# Antibody design against a YopX domain protein

The target was a YopX protein domain-containing protein from Bacillota.

Target sequence: MAKFEWIEFEVTEDIYWDDWGRFVKVFSKGQICKGKLYDDGVIVAESPYYEGISDSVDLSRIKILHDN

Starting antibody Fv, with VH and VL each numbered sequentially: VH: EVQLLESGGGLVRPGGSLRLSCAASEFTFRKNVMVWVRQAPGKGLEWVSAISRPLGIPYYADSVKSRFTISRDNSKNTLYLQMNSLRAEDTAVYYCARLERGPHHKDNLWGRGTLVTVSS VL: QSVLTQPPSVSAAPGQKVAVSCSGSSSLDDNYYISWYQQLPGTAPKLLIYDNYRRPSGIPDRFSGSKSGTSATLGITGLQTGDEADYYCGTWDSSRGREVFGGGTRLTVL

Predicted complex (target, then binder):
Amino acid sequence: MAKFEWIEFEVTEDIYWDDWGRFVKVFSKGQICKGKLYDDGVIVAESPYYEGISDSVDLSRIKILHDN
Amino acid sequence: EVQLLESGGGLVRPGGSLRLSCAASEFTFRKNVMVWVRQAPGKGLEWVSAISRPLGIPYYADSVKSRFTISRDNSKNTLYLQMNSLRAEDTAVYYCARLERGPHHKDNLWGRGTLVTVSS
Amino acid sequence: QSVLTQPPSVSAAPGQKVAVSCSGSSSLDDNYYISWYQQLPGTAPKLLIYDNYRRPSGIPDRFSGSKSGTSATLGITGLQTGDEADYYCGTWDSSRGREVFGGGTRLTVL
């Protein structure tokens, strides 16, 4: 099983997912979200607009928040 | 144990109709991509229809478009495939499946299948 | 004209190893994720490998997957007679907007 850690991130640009040729906004700039950071560097997060729907997020459109 | 169970298959004459059901045993069903895949006797897997996420839009293979209708009843955690104007080439085992795209979807899952036979 | 091409059959003796290839057409994105499914005779397909190489819980490590560009390989070592099955690769094809499957490979353990 792939290992992951929970992280928080800030959305720095709107993020869209492809719904079979329809691009759907799933995160908005300024949102603070939780995601799973996997050992391959992929972050998977649930959209605040679509309960229970998760997918990989574009890393260029987020900033990981490191509060130690 | 089994999380997807198809029913409604049977023997039908050409031009007839059948409605397939796929019952999910858990409530994670409603937000996932749900797919119908069929397998004719001795043949491979053929994608038939799906409901997308996040919008829940139905899609169909060209071979079944206008004859088949996929739908979902989230209150019953059940996926349906209405099959009209059936033809001999529709004879197959029909599987309900959860086939998510993208990384880390380790829980893709197949039902046990239900046999549809279209014969004169 | 299949998006995913598999050999129709492979065979090997018990205890040996075998590889099943799955060649993707040039229309596939190099970043696509291949799954492998095992279909034992008379049963439904079962997820064997996801994310090109990852095993779900309960799949023994003698099953392995790899991918290079548009080519993927399922490896099976320590072959057992119970491994006799049809093996399918599958992926999301963004140009078609749907899941696509290889034609399947029948493994015979002799």
């Amino acid at each position: 099983m792939a290992k992951f850690e929970w992280i928080e991130f800030e959305v720095t640009e709107d993020i869209y997912w492809d719904d079979w040729g329809r691009f759907v906004k799933v995160f908005s700039k300024g949102q603070i979200c939780k995601g799973k950071l996997y050992d391959d560097g992929v972050i998977v997060a649930e959209s605040p607009y679509y309960e229970g729907i998760s997918d990989s997020v574009d890393l260029s459109r987020i900033k990981i928040l490191h509060d130690n | 144990e089994v999380q997807l169970l198809e029913s409604g298959g049977g023997l039908v004459r050409p031009g007839g109709s059948l409605r397939l059901s796929c019952a999910a045993s858990e409530f994670t069903f409603r937000k996932n991509v749900m797919v119908w895949v069929r397998q004719a006797p001795g043949k491979g897997l053929e994608w038939v229809s799906a409901i997308s996420r996040p919008l829940g839009i139905p899609y169909y293979a060209d071979s079944v478009k206008s004859r088949f209708t996929i739908s979902r009843d989230n209150s019953k955690n059940t996926l349906y495939l209405q099959m009209n104007s059936l033809r001999a080439e529709d004879t197959a085992v029909y599987y309900c499946a959860r086939l998510e795209r993208g990384p880390h979807h380790k829980d893709n899952l197949w039902g046990r299948g239900t046999l549809v036979t279209v014969s004169s | 004209q299949s998006v995913l091409t598999q050999p129709p059959s492979v065979s090997a003796a018990p205890g040996q190893k075998v590889a099943v290839s799955c060649s993707g057409s040039s229309s596939l994105d190099d970043n696509y994720y291949i799954s492998w499914y095992q279909q034992l005779p008379g049963t439904a397909p079962k997820l064997l490998i996801y994310d090109n190489y990852r095993r779900p819980s309960g799949i023994p490590d003698r099953f392995s997957g790899s991918k290079s560009g548009t080519s993927a390989t399922l490896g099976i070592t320590g072959l057992q007679t119970g491994d006799e099955a049809d093996y399918y690769c599958g992926t999301w094809d963004s140009s078609r907007g749907r899941e696509v499957f290889g034609g399947g490979t029948r493994l015979t353990v002799l």

All structures and binding outcomes here were predicted by computation, and none was measured.

## The heavy-chain loops and the target's acidic residues

Trial 1 made the mutation VH Arg53→Asp in CDR-H2. In the starting design, the arginine lay against the target's Ile53 and formed a salt bridge with its Asp55. The predicted outcome, compared with the start, was a large loss. No reliable model of the complex emerged, but the chemistry suggested a reason: a short, negative side chain could not keep the salt bridge and would tend to repel the aspartate.

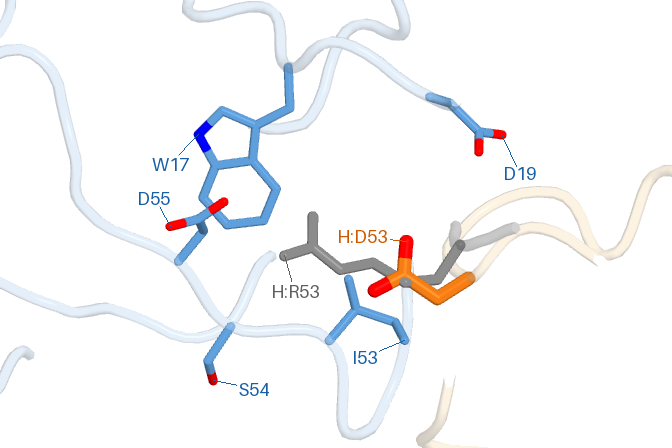
VH Arg53→Asp near the target's Asp19, Ile53 and Asp55, with the old side chain in gray, the new one in orange and target residues in blue. Throughout, dashed lines are the polar contacts of just the one model drawn; the text goes by what most predictions agree on, which may be fewer bonds.

Trial 2 paired VH Arg53→His with VL Arg54→Tyr. The light-chain arginine, in CDR-L2, had touched the target's Ala2 and made salt bridges with Asp39 and Asp40. In silico, affinity fell far below that of the starting design, and the antibody's placement was uncertain. Both mutations removed a positive charge facing acidic residues, so either could have been responsible.

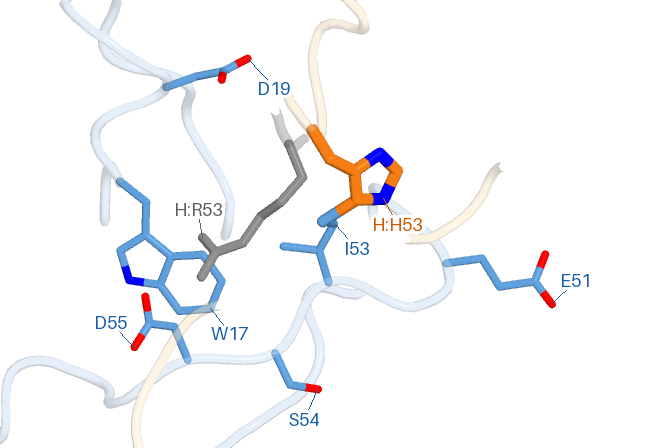
VH Arg53→His with the target's Glu51, Ile53 and Asp55.

Trial 3 tried VH Lys106→Phe in CDR-H3, where the lysine had rested against the target's Met1. Given this mutation, the antibody was predicted to bind worse. The variant had no dependable pose, and the old contact did little to explain the loss, since phenylalanine normally makes a reasonable neighbor for methionine.

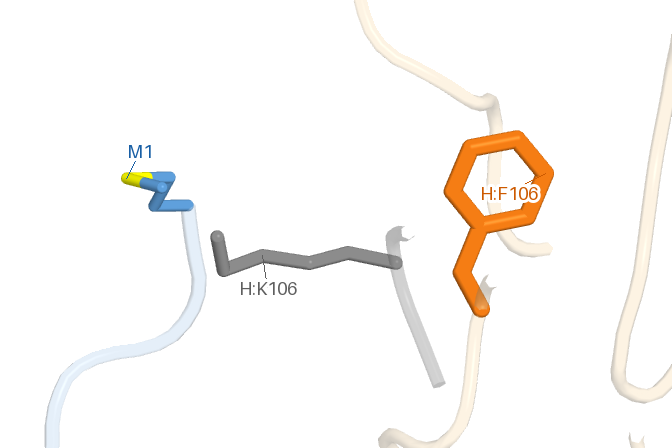
VH Lys106→Phe beside the target's Met1.

Trial 4 combined VH Pro54→His and VH Ile57→His, both in CDR-H2. The proline had nestled among the target's Asp19, Val24, Tyr50 and Ile53, while the isoleucine leaned on Arg22. Against the starting design, the computed result was a large loss, with no trustworthy arrangement of the complex. Polar rings may have been poor substitutes for these aliphatic side chains, though their effects could not be separated.

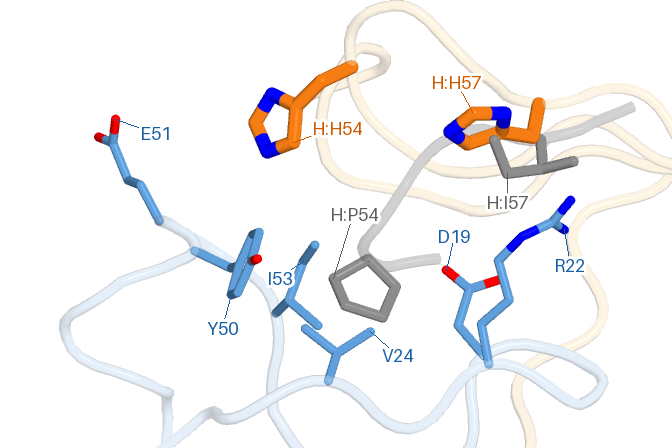
VH Pro54→His and VH Ile57→His, overlaid on the earlier pose, with the target's Asp19, Arg22, Val24, Tyr50 and Ile53.

Trial 5 introduced VH Tyr59→Trp and VH His104→Leu. The tyrosine had lain against the target's Trp20 and hydrogen-bonded to Arg22. The histidine had touched the target's Tyr38, Val42 and Val44 and hydrogen-bonded to Asp40. Modelled affinity declined steeply relative to the start, and the binding mode was unresolved. Each mutation removed a hydrogen-bonding group, and the tryptophan added bulk, but neither could be singled out.

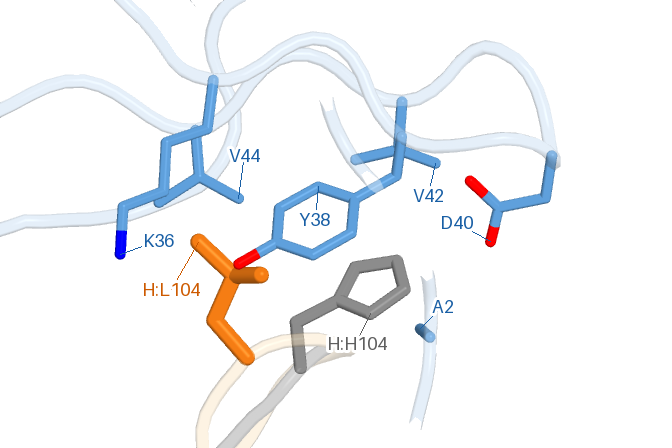
VH His104→Leu, overlaid on the earlier pose, with the target's Tyr38, Asp40, Val42 and Val44.

## Around the target's Trp20, Arg22 and Val24

Trial 6 made VL Trp92→Phe in CDR-L3, where the antibody's tryptophan had met the target's Trp20. The antibody was predicted to bind better with this mutation, and the variant became the current lead. The phenylalanine kept the contact with Trp20. Elsewhere, VH Tyr59 gained a hydrogen bond to the backbone of the target's Asp19, and VH Pro103 reached its Val42. The smaller ring may have let the heavy chain settle more closely while preserving an aromatic partner for Trp20.

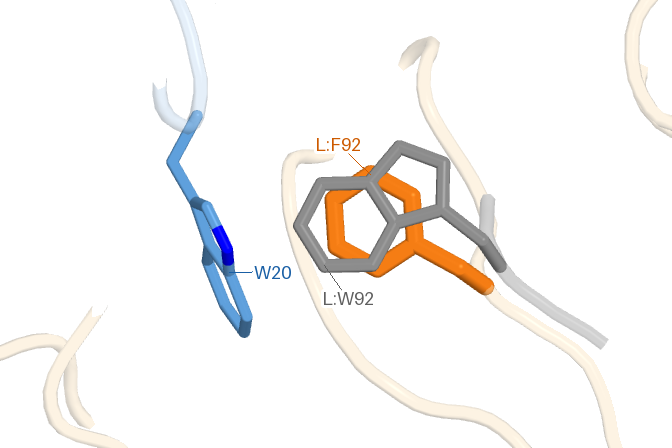
VL Trp92→Phe next to the target's Trp20.

Trial 7 tested VH Pro54→Gln on this new background, replacing the residue that sat among the target's Asp19, Val24, Tyr50 and Ile53. The predicted outcome was a large loss against the current lead. The complex could not be modelled with confidence. Much of this patch was nonpolar, so a glutamine amide would probably have given up its bonds to water without finding enough partners in return.

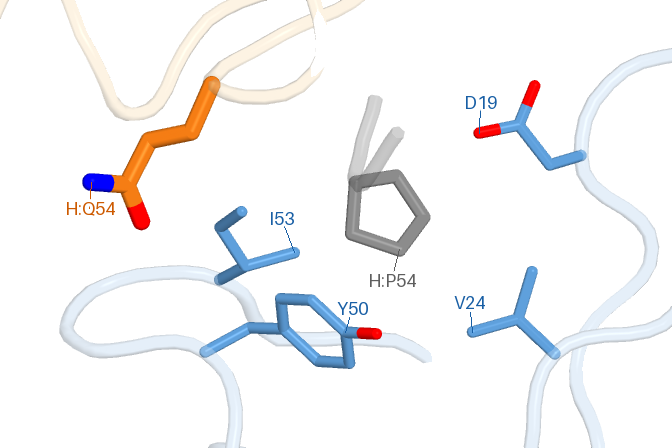
VH Pro54→Gln, overlaid on the earlier pose, with the target's Asp19, Val24, Tyr50 and Ile53.

Trial 8 made VH Tyr59→Asp. In the current lead, this tyrosine lay against the target's Trp20 and hydrogen-bonded to Arg22 and to the backbone of Asp19 and Trp20. In silico, affinity dropped sharply. The aspartate made no lasting contact with the target, and the antibody shifted. VH Trp47 came away from the target's Trp20, VH Pro54 from Val24 and VH Pro103 from Ser56. An acid might seem a natural partner for Arg22, but this position apparently needed the reach and flat surface of tyrosine.

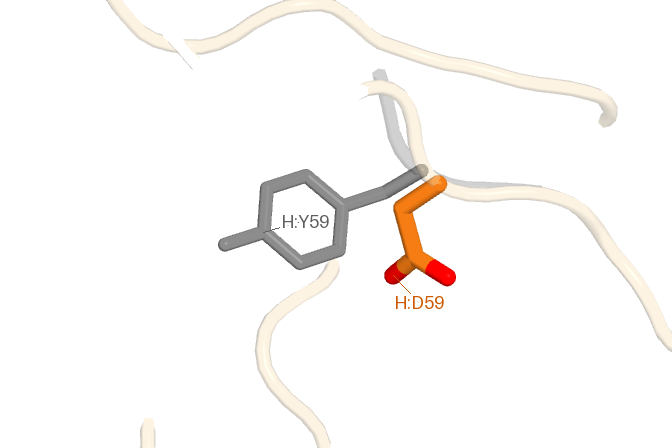
VH Tyr59→Asp, with the earlier antibody overlaid on the new pose and no target residue near enough to show.

Trial 9 tried VH Ile57→Phe at the residue that leaned on the target's Arg22. With this mutation, the antibody was expected to bind far worse than the current lead, and it found no convincing pose. Aromatic rings often stack well with arginine, so the old contact alone did not explain the result. A ring may simply have been the wrong shape for the space.

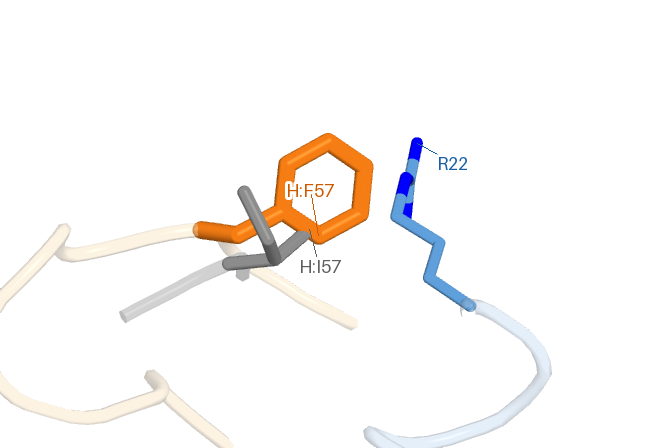
VH Ile57→Phe, overlaid on the earlier pose, beside the target's Arg22.

Trial 10 combined VH Pro103→Trp with VL Phe92→Leu. The proline, in CDR-H3, had touched the target's Val42 and Ser56, and the phenylalanine had touched Trp20. The computed outcome was a large loss relative to the current lead, again without a reliable structure. Tryptophan could have crowded the target or altered a loop shaped by proline, although this trial could not distinguish that from an effect of the leucine.

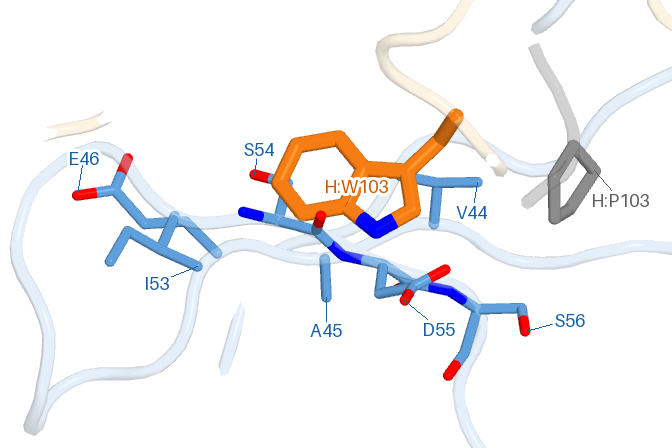
VH Pro103→Trp, overlaid on the earlier pose, with the target's Val44, Asp55 and Ser56.

## The CDR-H2 tip and the loops beside it

Trial 11 made VH Pro54→Ile, once more changing the residue among the target's Asp19, Val24, Tyr50 and Ile53. Predicted affinity improved greatly, and this variant became the current lead. The isoleucine kept those neighbors, reached the target's Trp17 and formed a backbone hydrogen bond to Asp19. Proline has no backbone NH, so it could not have donated such a bond.

The surroundings adjusted too. VH Arg53 gained its own backbone hydrogen bond to the target's Asp19 but left Ile53, VH Ser52 moved its packing from Trp20 to Asp19, and VH Val35 met Trp20. VH Tyr59 lost its bond to the Asp19 backbone. Glutamine had also offered a backbone NH, so the likely advantage of isoleucine was that it combined this donor with a branched, nonpolar side chain that fitted the patch.

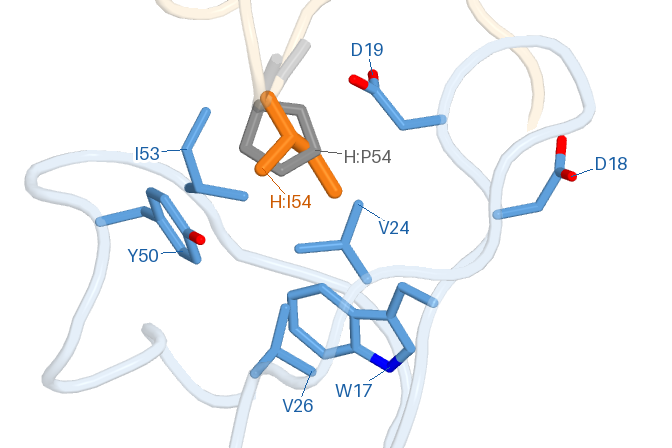
VH Pro54→Ile among the target's Trp17, Asp19, Val24, Tyr50 and Ile53.

Trial 12 paired VH Lys31→His with VL Phe92→Leu. The lysine, in CDR-H1, had only grazed the target's Gly52 and Ile53, while the phenylalanine touched Trp20 and Gly21. Given both mutations, the antibody was predicted to bind about as well as the current lead, and neither was kept. The histidine rested on Gly52, and the leucine retained the Trp20 contact but not the one with Gly21. Unless the effects cancelled, both positions had some latitude. That cast more suspicion on VH Pro103→Trp in trial 10, though the background had since changed.

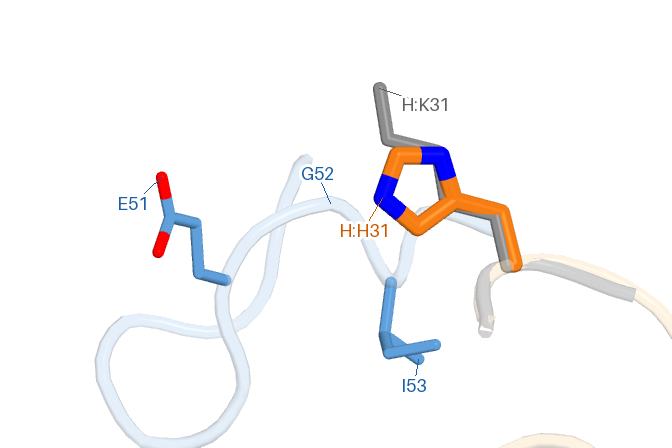
VH Lys31→His near the target's Glu51, Gly52 and Ile53.

Trial 13 tested VH His104→Ser. The histidine had lain against the target's Tyr38 and Val42 and hydrogen-bonded to Asp40. The predicted outcome was a wash, and the current lead stayed. The serine made no persistent contact, which suggested that the histidine's interactions added little in this design. It also hinted that losing those interactions was not the main problem in trial 5.

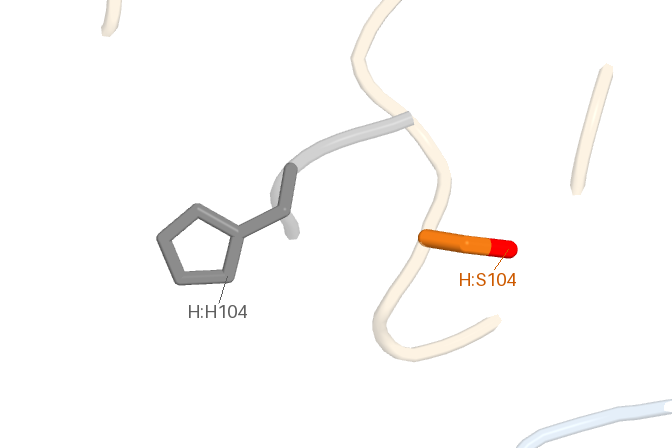
VH His104→Ser, with the earlier antibody overlaid on the new pose and no target residue near enough to show.

Trial 14 combined VH Val33→Thr and VH Arg101→Leu. The valine, in CDR-H1, touched the target's Trp20. The arginine, in CDR-H3, had bonded to the backbone of the target's Asp18 in the starting design but no longer held a consistent contact. In silico, affinity improved over the current lead, and both mutations were carried forward.

The threonine stayed against the target's Trp20, and the leucine had no stable partner on the target. VH Arg53 gained a hydrogen bond to the Asp18 backbone. VH Glu100 came to rest on Trp20, which also brought its negative charge close to Asp18. The benefit may have come through these neighbors, and it could not be assigned to either mutation alone.

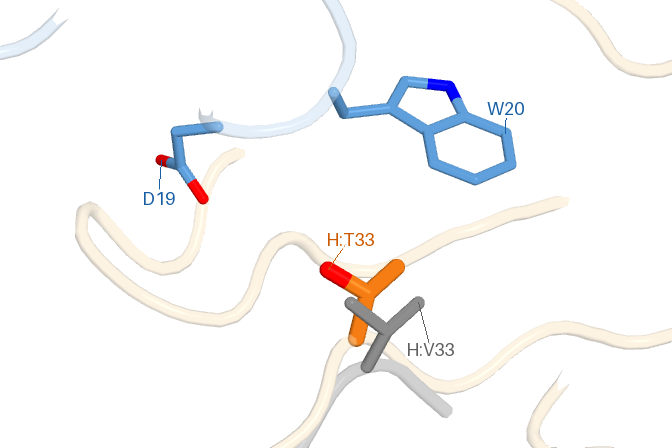
VH Val33→Thr with the target's Asp19 and Trp20.

## The target's Asp55, Trp20 and Glu51

Trial 15 made VH Arg53→His by itself. The arginine now formed a salt bridge with the target's Asp55, a hydrogen bond to the Asp18 backbone and a bond from its own backbone to Asp19. With histidine there, the antibody was expected to bind far worse than the current lead. The histidine kept the backbone bond to Asp19 and touched the target's Ile53, but lost the links to Asp55 and Asp18. VH Pro103 also left the target's Val44, and VH His104 lost its bond to Asp40. Like aspartate in trial 1, histidine probably lacked the length and dependable positive charge this site needed.

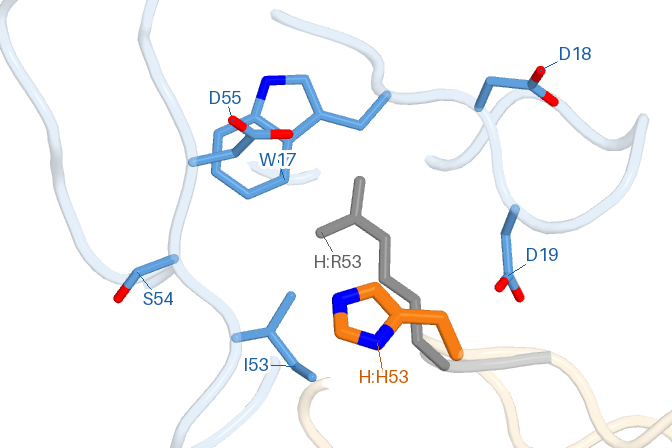
VH Arg53→His with the target's Asp18, Asp19, Ile53 and Asp55.

Trial 16 tried VL Arg98→Gln in CDR-L3, where the arginine only brushed the target's Trp20. The computed outcome against the current lead was essentially even, and the mutation was not kept. The glutamine made similarly faint contact, while VH Tyr59 lost its hydrogen bond to the target's Arg22. Neither that bond nor the charge at VL position 98 appeared essential.

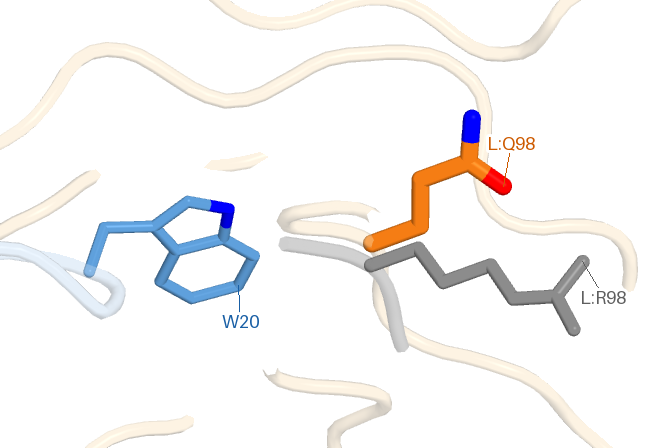
VL Arg98→Gln near the target's Trp20.

Trial 17 combined VH Arg30→Ser and VH Ala50→Ile. The arginine had lain along the target's Glu51 and formed a salt bridge with it, and the alanine had touched Trp20. Modelled affinity fell far below that of the current lead. The serine lost touch with the target. The isoleucine still met Trp20, but VH Val35 and VH Trp47 no longer did, and VH Arg53 traded its bond to the Asp18 backbone for one to the Ser54 backbone. New contacts from VH Ser52 to Trp20 and VH Leu55 to Arg22 did not compensate. The lost salt bridge, crowding around Trp20, or both could have caused the decline.

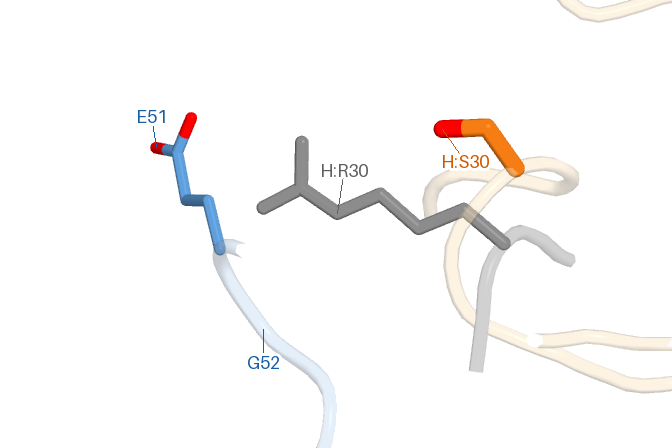
VH Arg30→Ser near the target's Glu51 and Gly52.

## What this target wants from a binder

The best design was the one from trial 14, carrying VH Val33→Thr, VH Pro54→Ile, VH Arg101→Leu and VL Trp92→Phe. Its interface was modelled with confidence, and it was predicted to bind far better than the start.

Final sequence: VH: EVQLLESGGGLVRPGGSLRLSCAASEFTFRKNTMVWVRQAPGKGLEWVSAISRILGIPYYADSVKSRFTISRDNSKNTLYLQMNSLRAEDTAVYYCARLELGPHHKDNLWGRGTLVTVSS VL: QSVLTQPPSVSAAPGQKVAVSCSGSSSLDDNYYISWYQQLPGTAPKLLIYDNYRRPSGIPDRFSGSKSGTSATLGITGLQTGDEADYYCGTFDSSRGREVFGGGTRLTVL

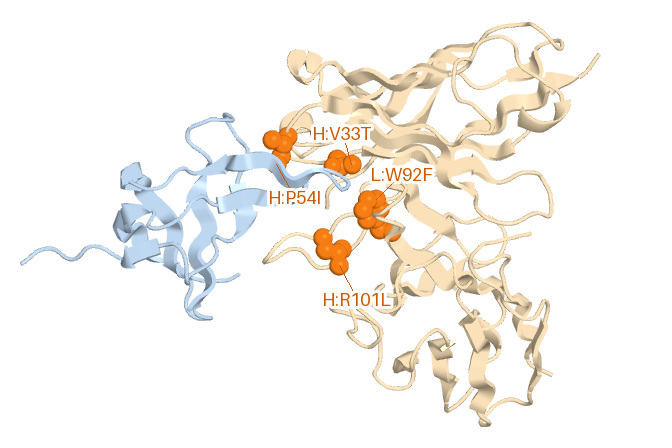
The final complex, with the target in pale blue, the antibody in pale orange and the side chains that differ from the start as orange spheres.

The predictions favored an interface built around the target's Asp19 and Trp20. The backbone of VH residues 53 to 55 hydrogen-bonded to Asp19, as did VH Ser52. VH position 54 did best with isoleucine, a branched nonpolar residue facing the target's Val24, Tyr50 and Ile53. VH position 53 called for the long, positive side chain of arginine to reach Asp55.

The target's Trp20 was surrounded by small side chains at VH positions 33, 35 and 50 and by the rings of VH Trp47, VH Tyr59 and VL Phe92. The models preferred phenylalanine to tryptophan at that light-chain position, and supported keeping VH Tyr59 and VH Ile57 beside the target's Arg22. VH Arg30, opposite Glu51, and VH Ala50 also looked worth keeping, though they were only changed together. VH position 104 and VL position 98 were more forgiving, as VH position 31 seemed to be.

The predictions argued against removing the positive charge at VH 53, putting a polar side chain at VH 54 or shortening VH 59 to an acid. They also disfavored adding aromatic rings at VH 57, VH 106 and probably VH 103, even where a ring looked like a good chemical match for the target.